The target is a DUF3307 domain-containing protein from Actinomycetes.

Target sequence: MTGAAVFAAVLGTYLVAHQVGDYWVQTDHQAQTKGRPGWSGRWACTKHVATYTLTLALCLATVDWWLGMPVQPAWAAAGLTVSAVTHYWADRRATLAWLADLLGSGGFYRAGTGLATGAAHLDQSWHWLWLGIAALITTGP

Starting nanobody, numbered sequentially along its chain: QLQLVESGGGLVQAGGSMRLSCAASRNIFGYKLGWHRQAPGKQRELVAKIAPRTITYADSVKGRFTISRDNTKNTVYLQMNSLKVEDTAVYYCAAELFFGLPTYWGQGTQVTVSS

Structure prediction before any mutation:
């Protein structure tokens, strides 16, 4: 398979796994608690990131197995680590809110209600960005 | 655990053909199977790999080599046609799971192509 095809397969795998990990595997308790200060928030966030990252790894392993991709375990571990770290950072919520304020998007971050919030959009776009970077790392060299 | 034994190597003239076989000690269903080679003074390189949906060949052997598997005999084959002196190497059978974890290797069989 060409390098571009491998990258596309990894990226597509990560994006599918992301939807599963954030919307099906994450529990209501984790979603409601992971952004709170203190150890209860940190632990909920850690559990979420752990199950999310496992979802990415299992999906990647399945596709690697099925297609015989030349994905190396050291680079896969590096990409998954970058995804896990950046996912934890944003899901603590005060962190992403701070960044939105810094970059002039604080108003958008706080806009909307229910399921149609700026916070949700900035959160998902951050995760997608870092999944793209993780896919580049996973498929290197 | 899984043991792999190669056979079929030897000396062959350029332009000739040779078939390598790799017998596994256990059921190979579910493994990605492959052949690698290592020429003197060079690093081991992938020659061919067979996964559930794909077969991959190194560019240098495309059209000349064919990998196949027989799950009922727990054996993987490498048919090598139009052999070149550059194909001279020790050929290793490999069986791997996810990301190459684990990977099991045979002890290797020498293939020598004379001009």
């Amino acid at each position: 398979m060409t390098g571009a095809a491998v990258f596309a397969a990894v990226l597509g795998t990560y994006l599918v796994a992301h939807q599963v990990g954030d919307y099906w595997v994450q529990t209501d308790h984790q979603a409601q608690t992971k952004g709170r200060p203190g150890w209860s928030g940190r632990w909920a966030c850690t559990k979420h990131v752990a199950t999310y990252t496992l979802t990415l790894a299992l999906c990647l392993a399945t596709v690697d197995w099925w297609l015989g991709m030349p994905v190396q375990p050291a680079w896969a571990a590096a990409g998954l680590t970058v995804s896990a770290v950046t996912h934890y950072w944003a899901d603590r919520r005060a962190t992403l809110a701070w960044l939105a304020d810094l970059l002039g998007s604080g108003g958008f971050y706080r806009a909307g209600t229910g399921l149609a919030t700026g916070a949700a959009h900035l959160d998902q776009s951050w995760h997608w960005l870092w999944l793209g970077i993780a896919a580049l790392i996973t498929t290197g060299p | 655990q899984l043991q792999l034994v190669e056979s079929g190597g030897g000396l062959v003239q350029a332009g000739g053909s040779m078939r390598l076989s790799c017998a596994a000690s256990r059921n190979i269903f579910g493994y990605k199977l492959g052949w690698h080679r290592q020429a003197p003074g060079k690093q081991r390189e992938l020659v061919a790999k067979i996964a559930p949906r794909t077969i991959t060949y190194a560019d240098s052997v495309k059209g000349r080599f064919t990998i196949s598997r027989d799950n009922t005999k727990n054996t993987v084959y490498l048919q090598m046609n139009s052999l070149k002196v550059e194909d001279t190497a020790v050929y290793y059978c490999a069986a791997e799971l996810f990301f190459g974890l684990p990977t099991y290797w045979g002890q290797g069989t020498q293939v020598t192509v004379s001009s």

Every structure and outcome here is a prediction, and none is a measurement.

## Variant 1: R53A/F99L

Binder R53, in CDR2, lies against target W66 and shares a backbone hydrogen bond with it, while binder F99, in CDR3, covers target L60, A61, D64, V71 and P73. What does R53A/F99L do?

Computed binding goes up sharply, and this variant becomes the reference. Both positions keep their contacts, apart from target P73, and binder F98 now reaches target T62. Leucine may fit this largely nonpolar patch better, and a backbone bond needs no arginine, but neither edit can be credited alone.

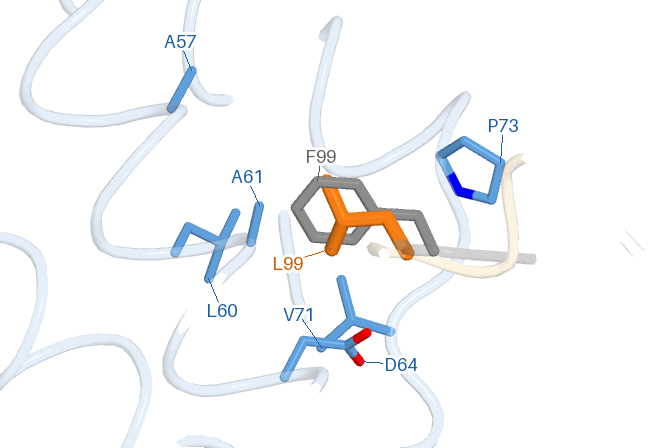
F99L near target A57, L60, A61, D64, V71 and P73, with the old side chain gray, the new one orange and target residues blue. Dashes in these pictures mark polar contacts in a single prediction; the description keeps to bonds found in a majority of the models.

## Variant 2: A51Q

Binder A51, in CDR2, only grazes target W65, W66, L67 and G68. How does A51Q fare?

Computed binding goes far down. Glutamine adds no firm contact, binder K49 loses its hold on target G68, and binder L99 leaves target V71. The longer side chain may displace its neighbours.

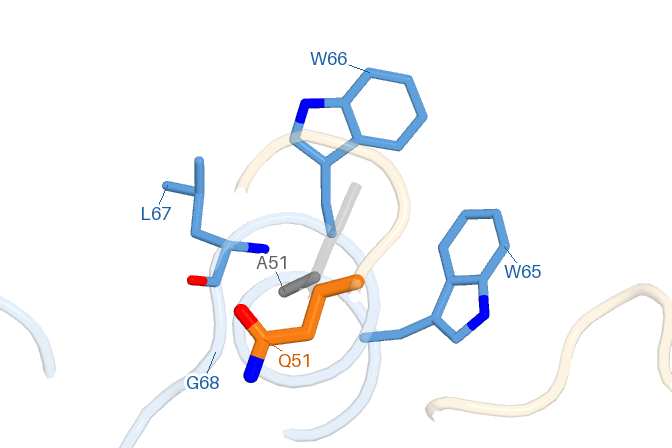
A51Q beside target W65, W66, L67 and G68.

## Variant 3: P102A

Binder P102, in CDR3, makes no lasting contact with the target. What follows from P102A?

Computed binding goes up greatly, so the reference now carries R53A/F99L/P102A. Alanine also stays clear of the target, but other contacts shift. Target W65 gains contact with binder F29 and a hydrogen bond to the backbone of binder Y31, replacing one to G30. Binder K32 settles against target D64, while binder F98 leaves target T62 and W65. Removing the rigid proline may let the loops seat differently.

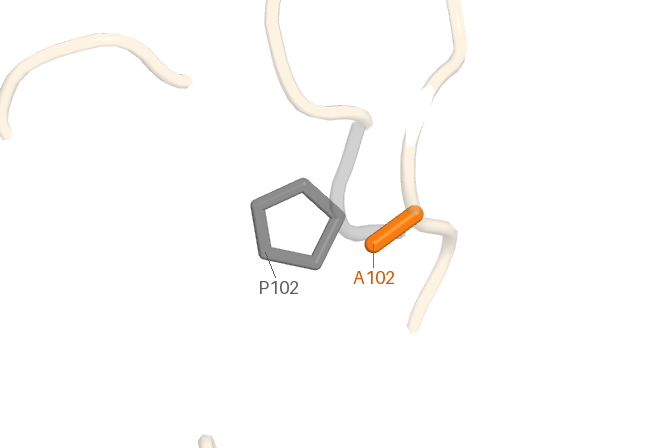
P102A, with no target residue near enough to draw.

## Variant 4: P52A

Binder P52, in CDR2, rests against target W65 and W66. What happens with P52A?

The edit sends computed binding steeply down. Alanine touches both tryptophans and forms backbone hydrogen bonds with them, yet binder Y31 loses its bond to target W65, and binder K32 leaves target W65 and G68. The proline ring probably holds a loop shape that also suits CDR1.

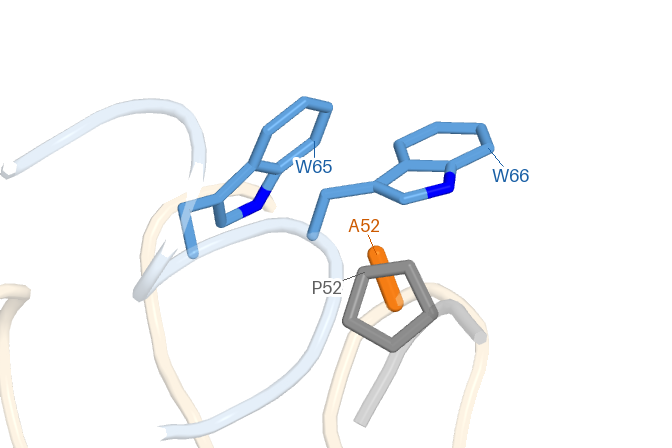
P52A beside target W65 and W66.

## Variant 5: L99P

Binder L99 nestles among target L60, A61, D64 and V71, and its backbone hydrogen-bonds to D64. What is the effect of L99P?

Computed binding goes down heavily, and the binder cannot be placed reliably on the target. Proline lacks a backbone NH and restricts the chain, so it may break that bond and distort CDR3.

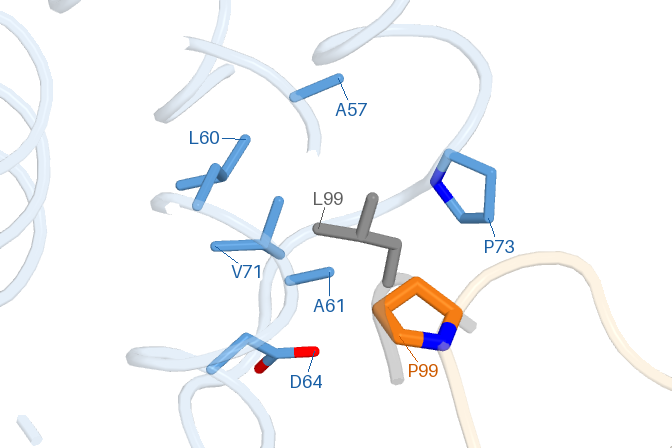
L99P with target A57, L60, A61, D64, V71 and P73.

## Variant 6: P52Y

What if P52Y puts an aromatic ring where the binder's proline meets target W65 and W66?

Computed binding goes down by a wide margin. Tyrosine contacts both tryptophans and bonds to their backbones. The hydrogen bond to target W65 moves from binder Y31 to F29, and binder K32 leaves target W65 and G68. The resemblance to alanine suggests that losing proline matters more than size.

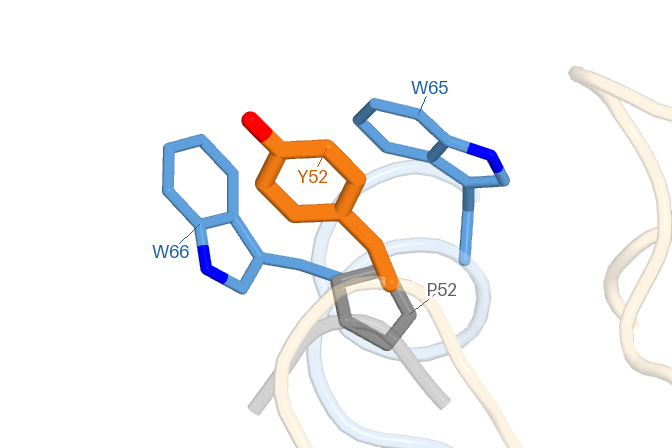
P52Y beside target W65 and W66.

## Variant 7: A51L/L99F

Binder A51 skims target W65 through G68, and binder L99 sits against target L60, A61, D64 and V71. What comes of enlarging both with A51L/L99F?

Together they take computed binding far down. Binder F99 and L101 reach target P73, but binder L51 makes only glancing contact. Binder Y31 loses its bond to target W65, and binder K32 loses target G68 and its hydrogen bond to the M69 backbone. These CDR1 losses may outweigh the gains, whichever edit causes them.

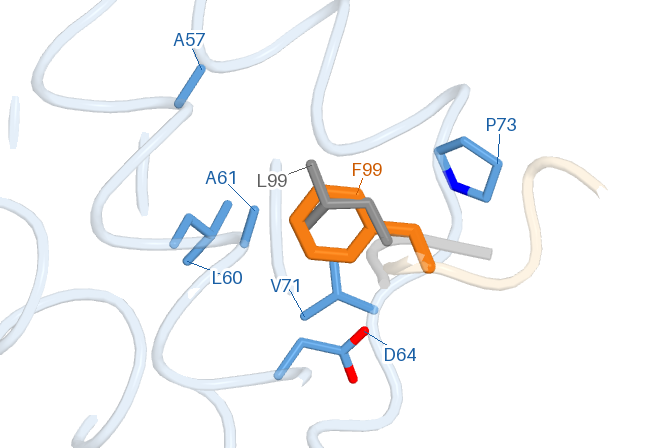
L99F with target A57, L60, A61, D64, V71 and P73.

## Variant 8: L99V

How does L99V, which shortens the binder side chain touching target L60, A61, D64 and V71, compare with the reference?

Computed binding goes down. Valine keeps the backbone bond to target D64 but fits snugly against only A61 and V71. It seems too short to fill the patch.

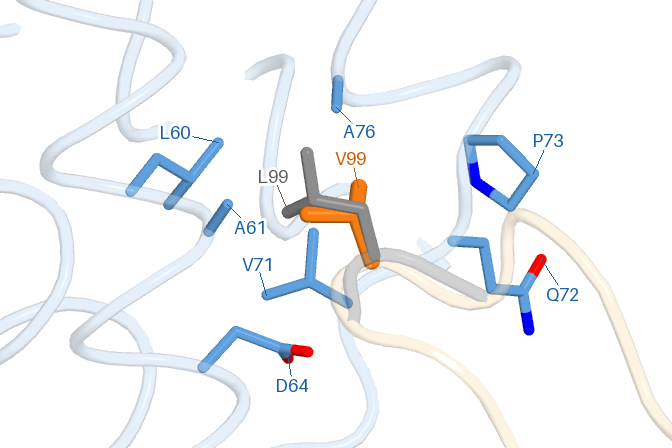
L99V with target L60, A61, D64, V71, Q72, P73 and A76.

## Variant 9: G30D/T54G

Binder G30, in CDR1, brushes target W65, while binder T54, in CDR2, leans on target L67 and hydrogen-bonds to its backbone. What does G30D/T54G change?

Computed binding goes down sharply. Aspartate adds no firm contact, and glycine loses both of threonine's interactions, although binder A53 now meets target L67. The bond to target W65 passes from binder Y31 to F29. Losing threonine is a plausible cause, but the aspartate may contribute.

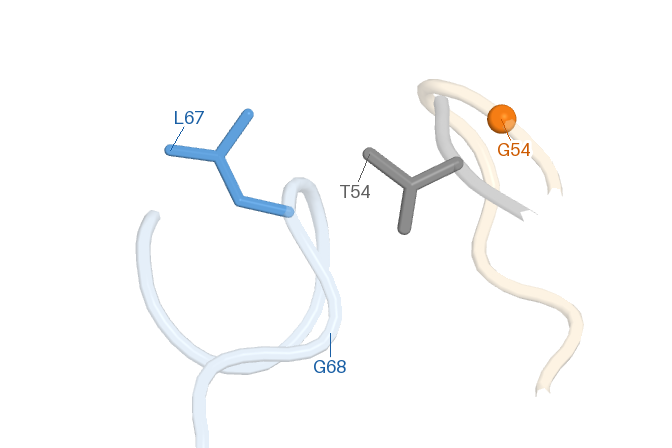
T54G beside target L67 and G68.

## Variant 10: A51L

Binder A51 has only faint contact with target W65 through G68. What does A51L do alone?

It drives computed binding far down. Leucine gains no close contact, binder Y31 loses its bond to target W65, and binder K32 leaves target W65 and G68. As with glutamine, bulk seems to be the problem, and it could suffice to explain variant 7.

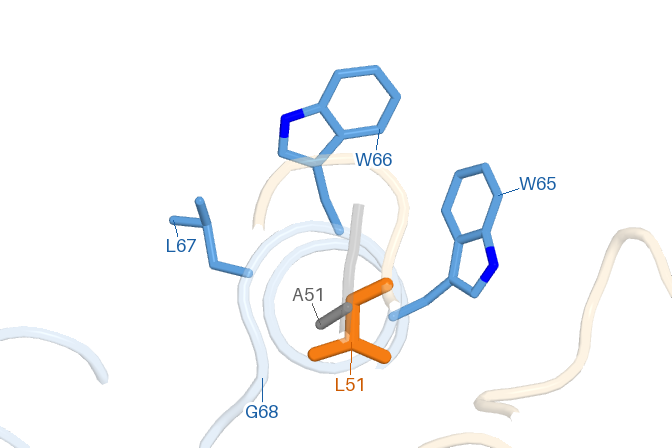
A51L beside target W65, W66, L67 and G68.

## Variant 11: P52A/L99P

Binder P52 touches target W65 and W66, and binder L99 touches target L60, A61, D64 and V71. How do the edits behave together as P52A/L99P?

Computed binding goes down steeply, and no dependable bound arrangement emerges, so there are no contacts to interpret. Each edit is costly alone, and neither appears to compensate for the other.

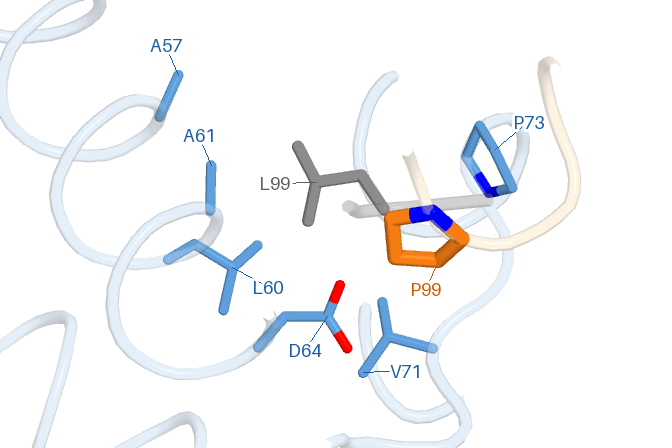
L99P, one edit of the pair, with target A57, L60, A61, D64, V71 and P73.

## Variant 12: G30D/G100A

Binder G30 lightly touches target W65, and binder G100, in CDR3, skirts target D64, V71 and P73. What happens when G30D/G100A gives both a side chain?

Computed binding goes down. Both residues stay at the fringe, and the bond to target W65 shifts from binder Y31 to F29. Either loop may need glycine's backbone freedom, though the contacts explain little.

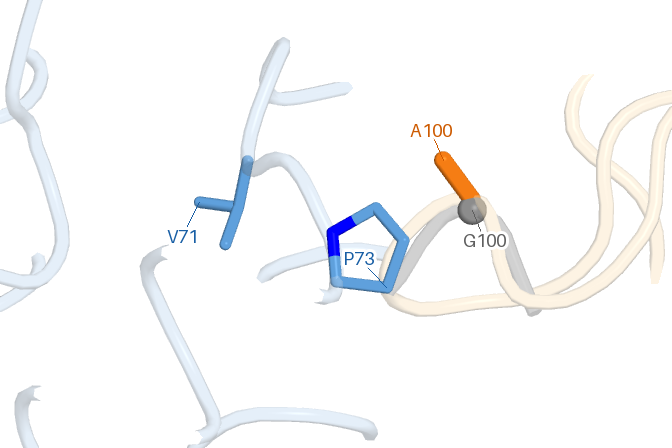
G100A beside target V71 and P73.

## Variant 13: K49I/G100L

Binder K49, in CDR2, hydrogen-bonds to the backbone of target G68, while binder G100 hardly meets target D64, V71 and P73. Where does K49I/G100L lead?

Computed binding goes a long way down. Isoleucine touches target G68 without the bond, and leucine finds no stable partner. Binder K32, A51 and E96 gain contacts with target V71, L67 and P73 respectively, while binder K32, T54 and L99 lose close contact with target W65, L67 and L60. Losing lysine's amine may unseat the binder, but the edits cannot be separated.

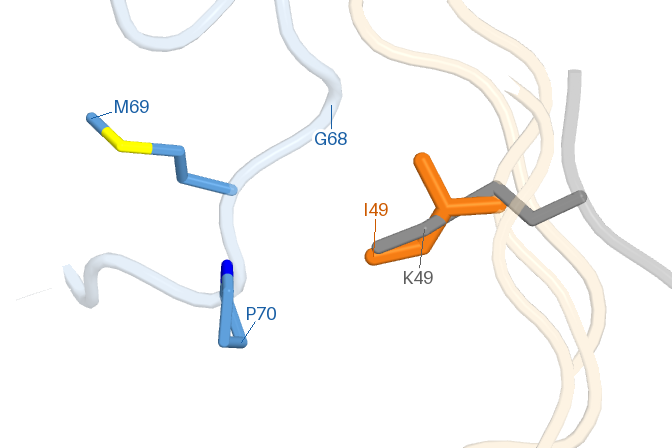
K49I beside target G68, M69 and P70.

## Variant 14: P52H

How does the binder respond when P52H replaces the proline lying against target W65 and W66?

Its computed binding goes down greatly. Histidine repeats the tyrosine pattern: it touches and backbone-bonds to both tryptophans, binder F29 takes over Y31's bond, and binder K32 leaves target W65 and G68. This again suggests a shaping role for proline.

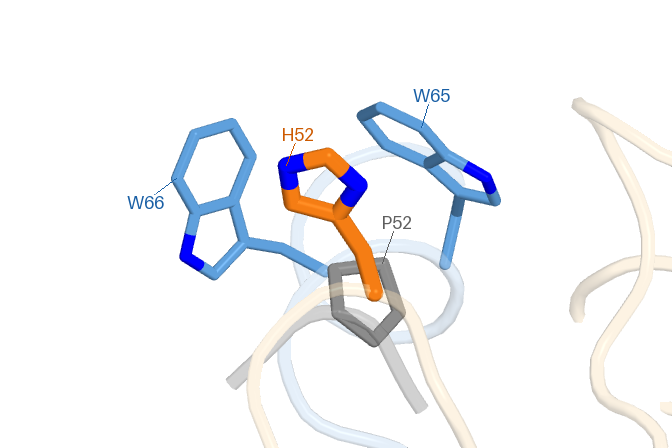
P52H beside target W65 and W66.

## Variant 15: L99W

Binder L99 covers target L60, A61, D64 and V71. What does the larger side chain of L99W bring?

Computed binding goes down. Tryptophan keeps those contacts and the backbone bond, and adds target A57, A76 and L80. The contacts do not explain the drop, though fitting the large ring may cause strain.

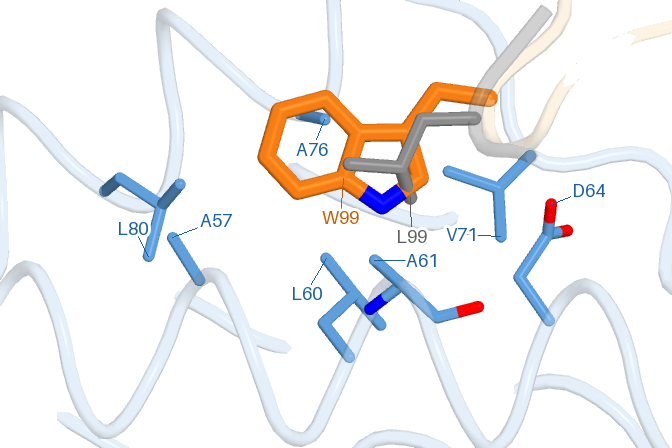
L99W with target A57, L60, A61, D64, V71, A76 and L80.

## Variant 16: G30I/A51M

Binder G30 grazes target W65, and binder A51 grazes target W65 through G68. What results from G30I/A51M?

The pair brings computed binding down. Methionine lies against target L67 and G68, while isoleucine remains peripheral. Binder K32 loses target G68 and M69, and the bond to target W65 moves from binder Y31 to F29. Bulk at 51 may again disturb CDR1, although G30I could also be responsible.

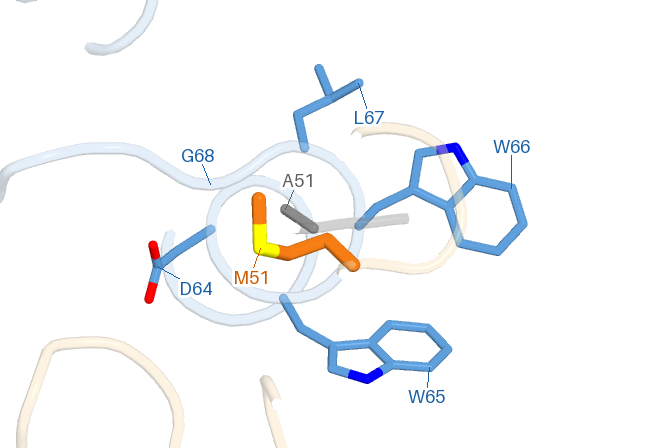
A51M with target D64, W65, W66, L67 and G68.

## Variant 17: A53R/L99F

Binder A53 touches and backbone-bonds to target W66, while binder L99 contacts target L60, A61, D64 and V71. What if A53R/L99F restores both starting residues?

Computed binding goes down sharply. Arginine adds target L67, phenylalanine adds target P73 and A76, and binder L101 also reaches P73. However, binder F99 lacks the backbone bond to target D64, binder K32 no longer presses against D64, and binder K49 loses its bond to target G68. The larger pair seems to gain surface contact at the cost of polar anchors.

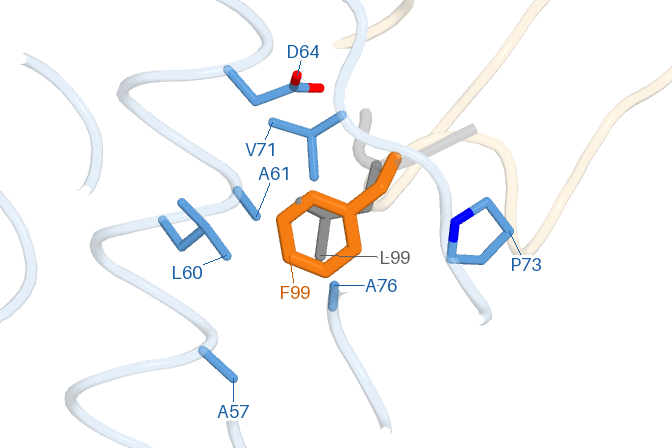
L99F with target A57, L60, A61, D64, V71, P73 and A76.

## What this target wants from a binder

The best design is variant 3, carrying R53A/F99L/P102A, with computed binding far above the start and a confidently predicted interface.

Final sequence: QLQLVESGGGLVQAGGSMRLSCAASRNIFGYKLGWHRQAPGKQRELVAKIAPATITYADSVKGRFTISRDNTKNTVYLQMNSLKVEDTAVYYCAAELFLGLATYWGQGTQVTVSS

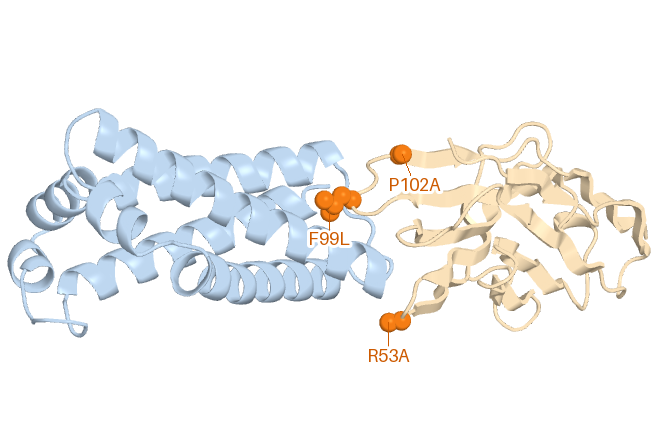
The final complex, with the target pale blue, the binder pale orange and side chains that differ from the start as orange spheres.

The predictions favor a binder that grips the target's helix from L60 to L67 and the loop after it. In CDR1, binder F29 and the Y31 backbone engage target W65, while the positive charge of binder K32 forms a salt bridge with target D64. In CDR2, they favor hydrogen-bonding side chains, K49 and T54, facing the backbone of target G68 and L67, with proline at binder 52 and alanine at 53 by the target's tryptophans. In CDR3, binder F98 meets target A61, and a medium-sized leucine at binder 99 fills the nonpolar patch while its backbone bonds to target D64. Alanine is preferred to proline at binder 102, even without direct contact.

The predictions argue against enlarging binder A51, replacing P52, or putting proline, valine or tryptophan at 99. They also disfavor phenylalanine at 99 and edits to binder G30, K49, T54 and G100, though that evidence comes only from paired edits. Overall, they favor compact side chains that preserve the hydrogen bonds over larger ones that simply touch more of the target.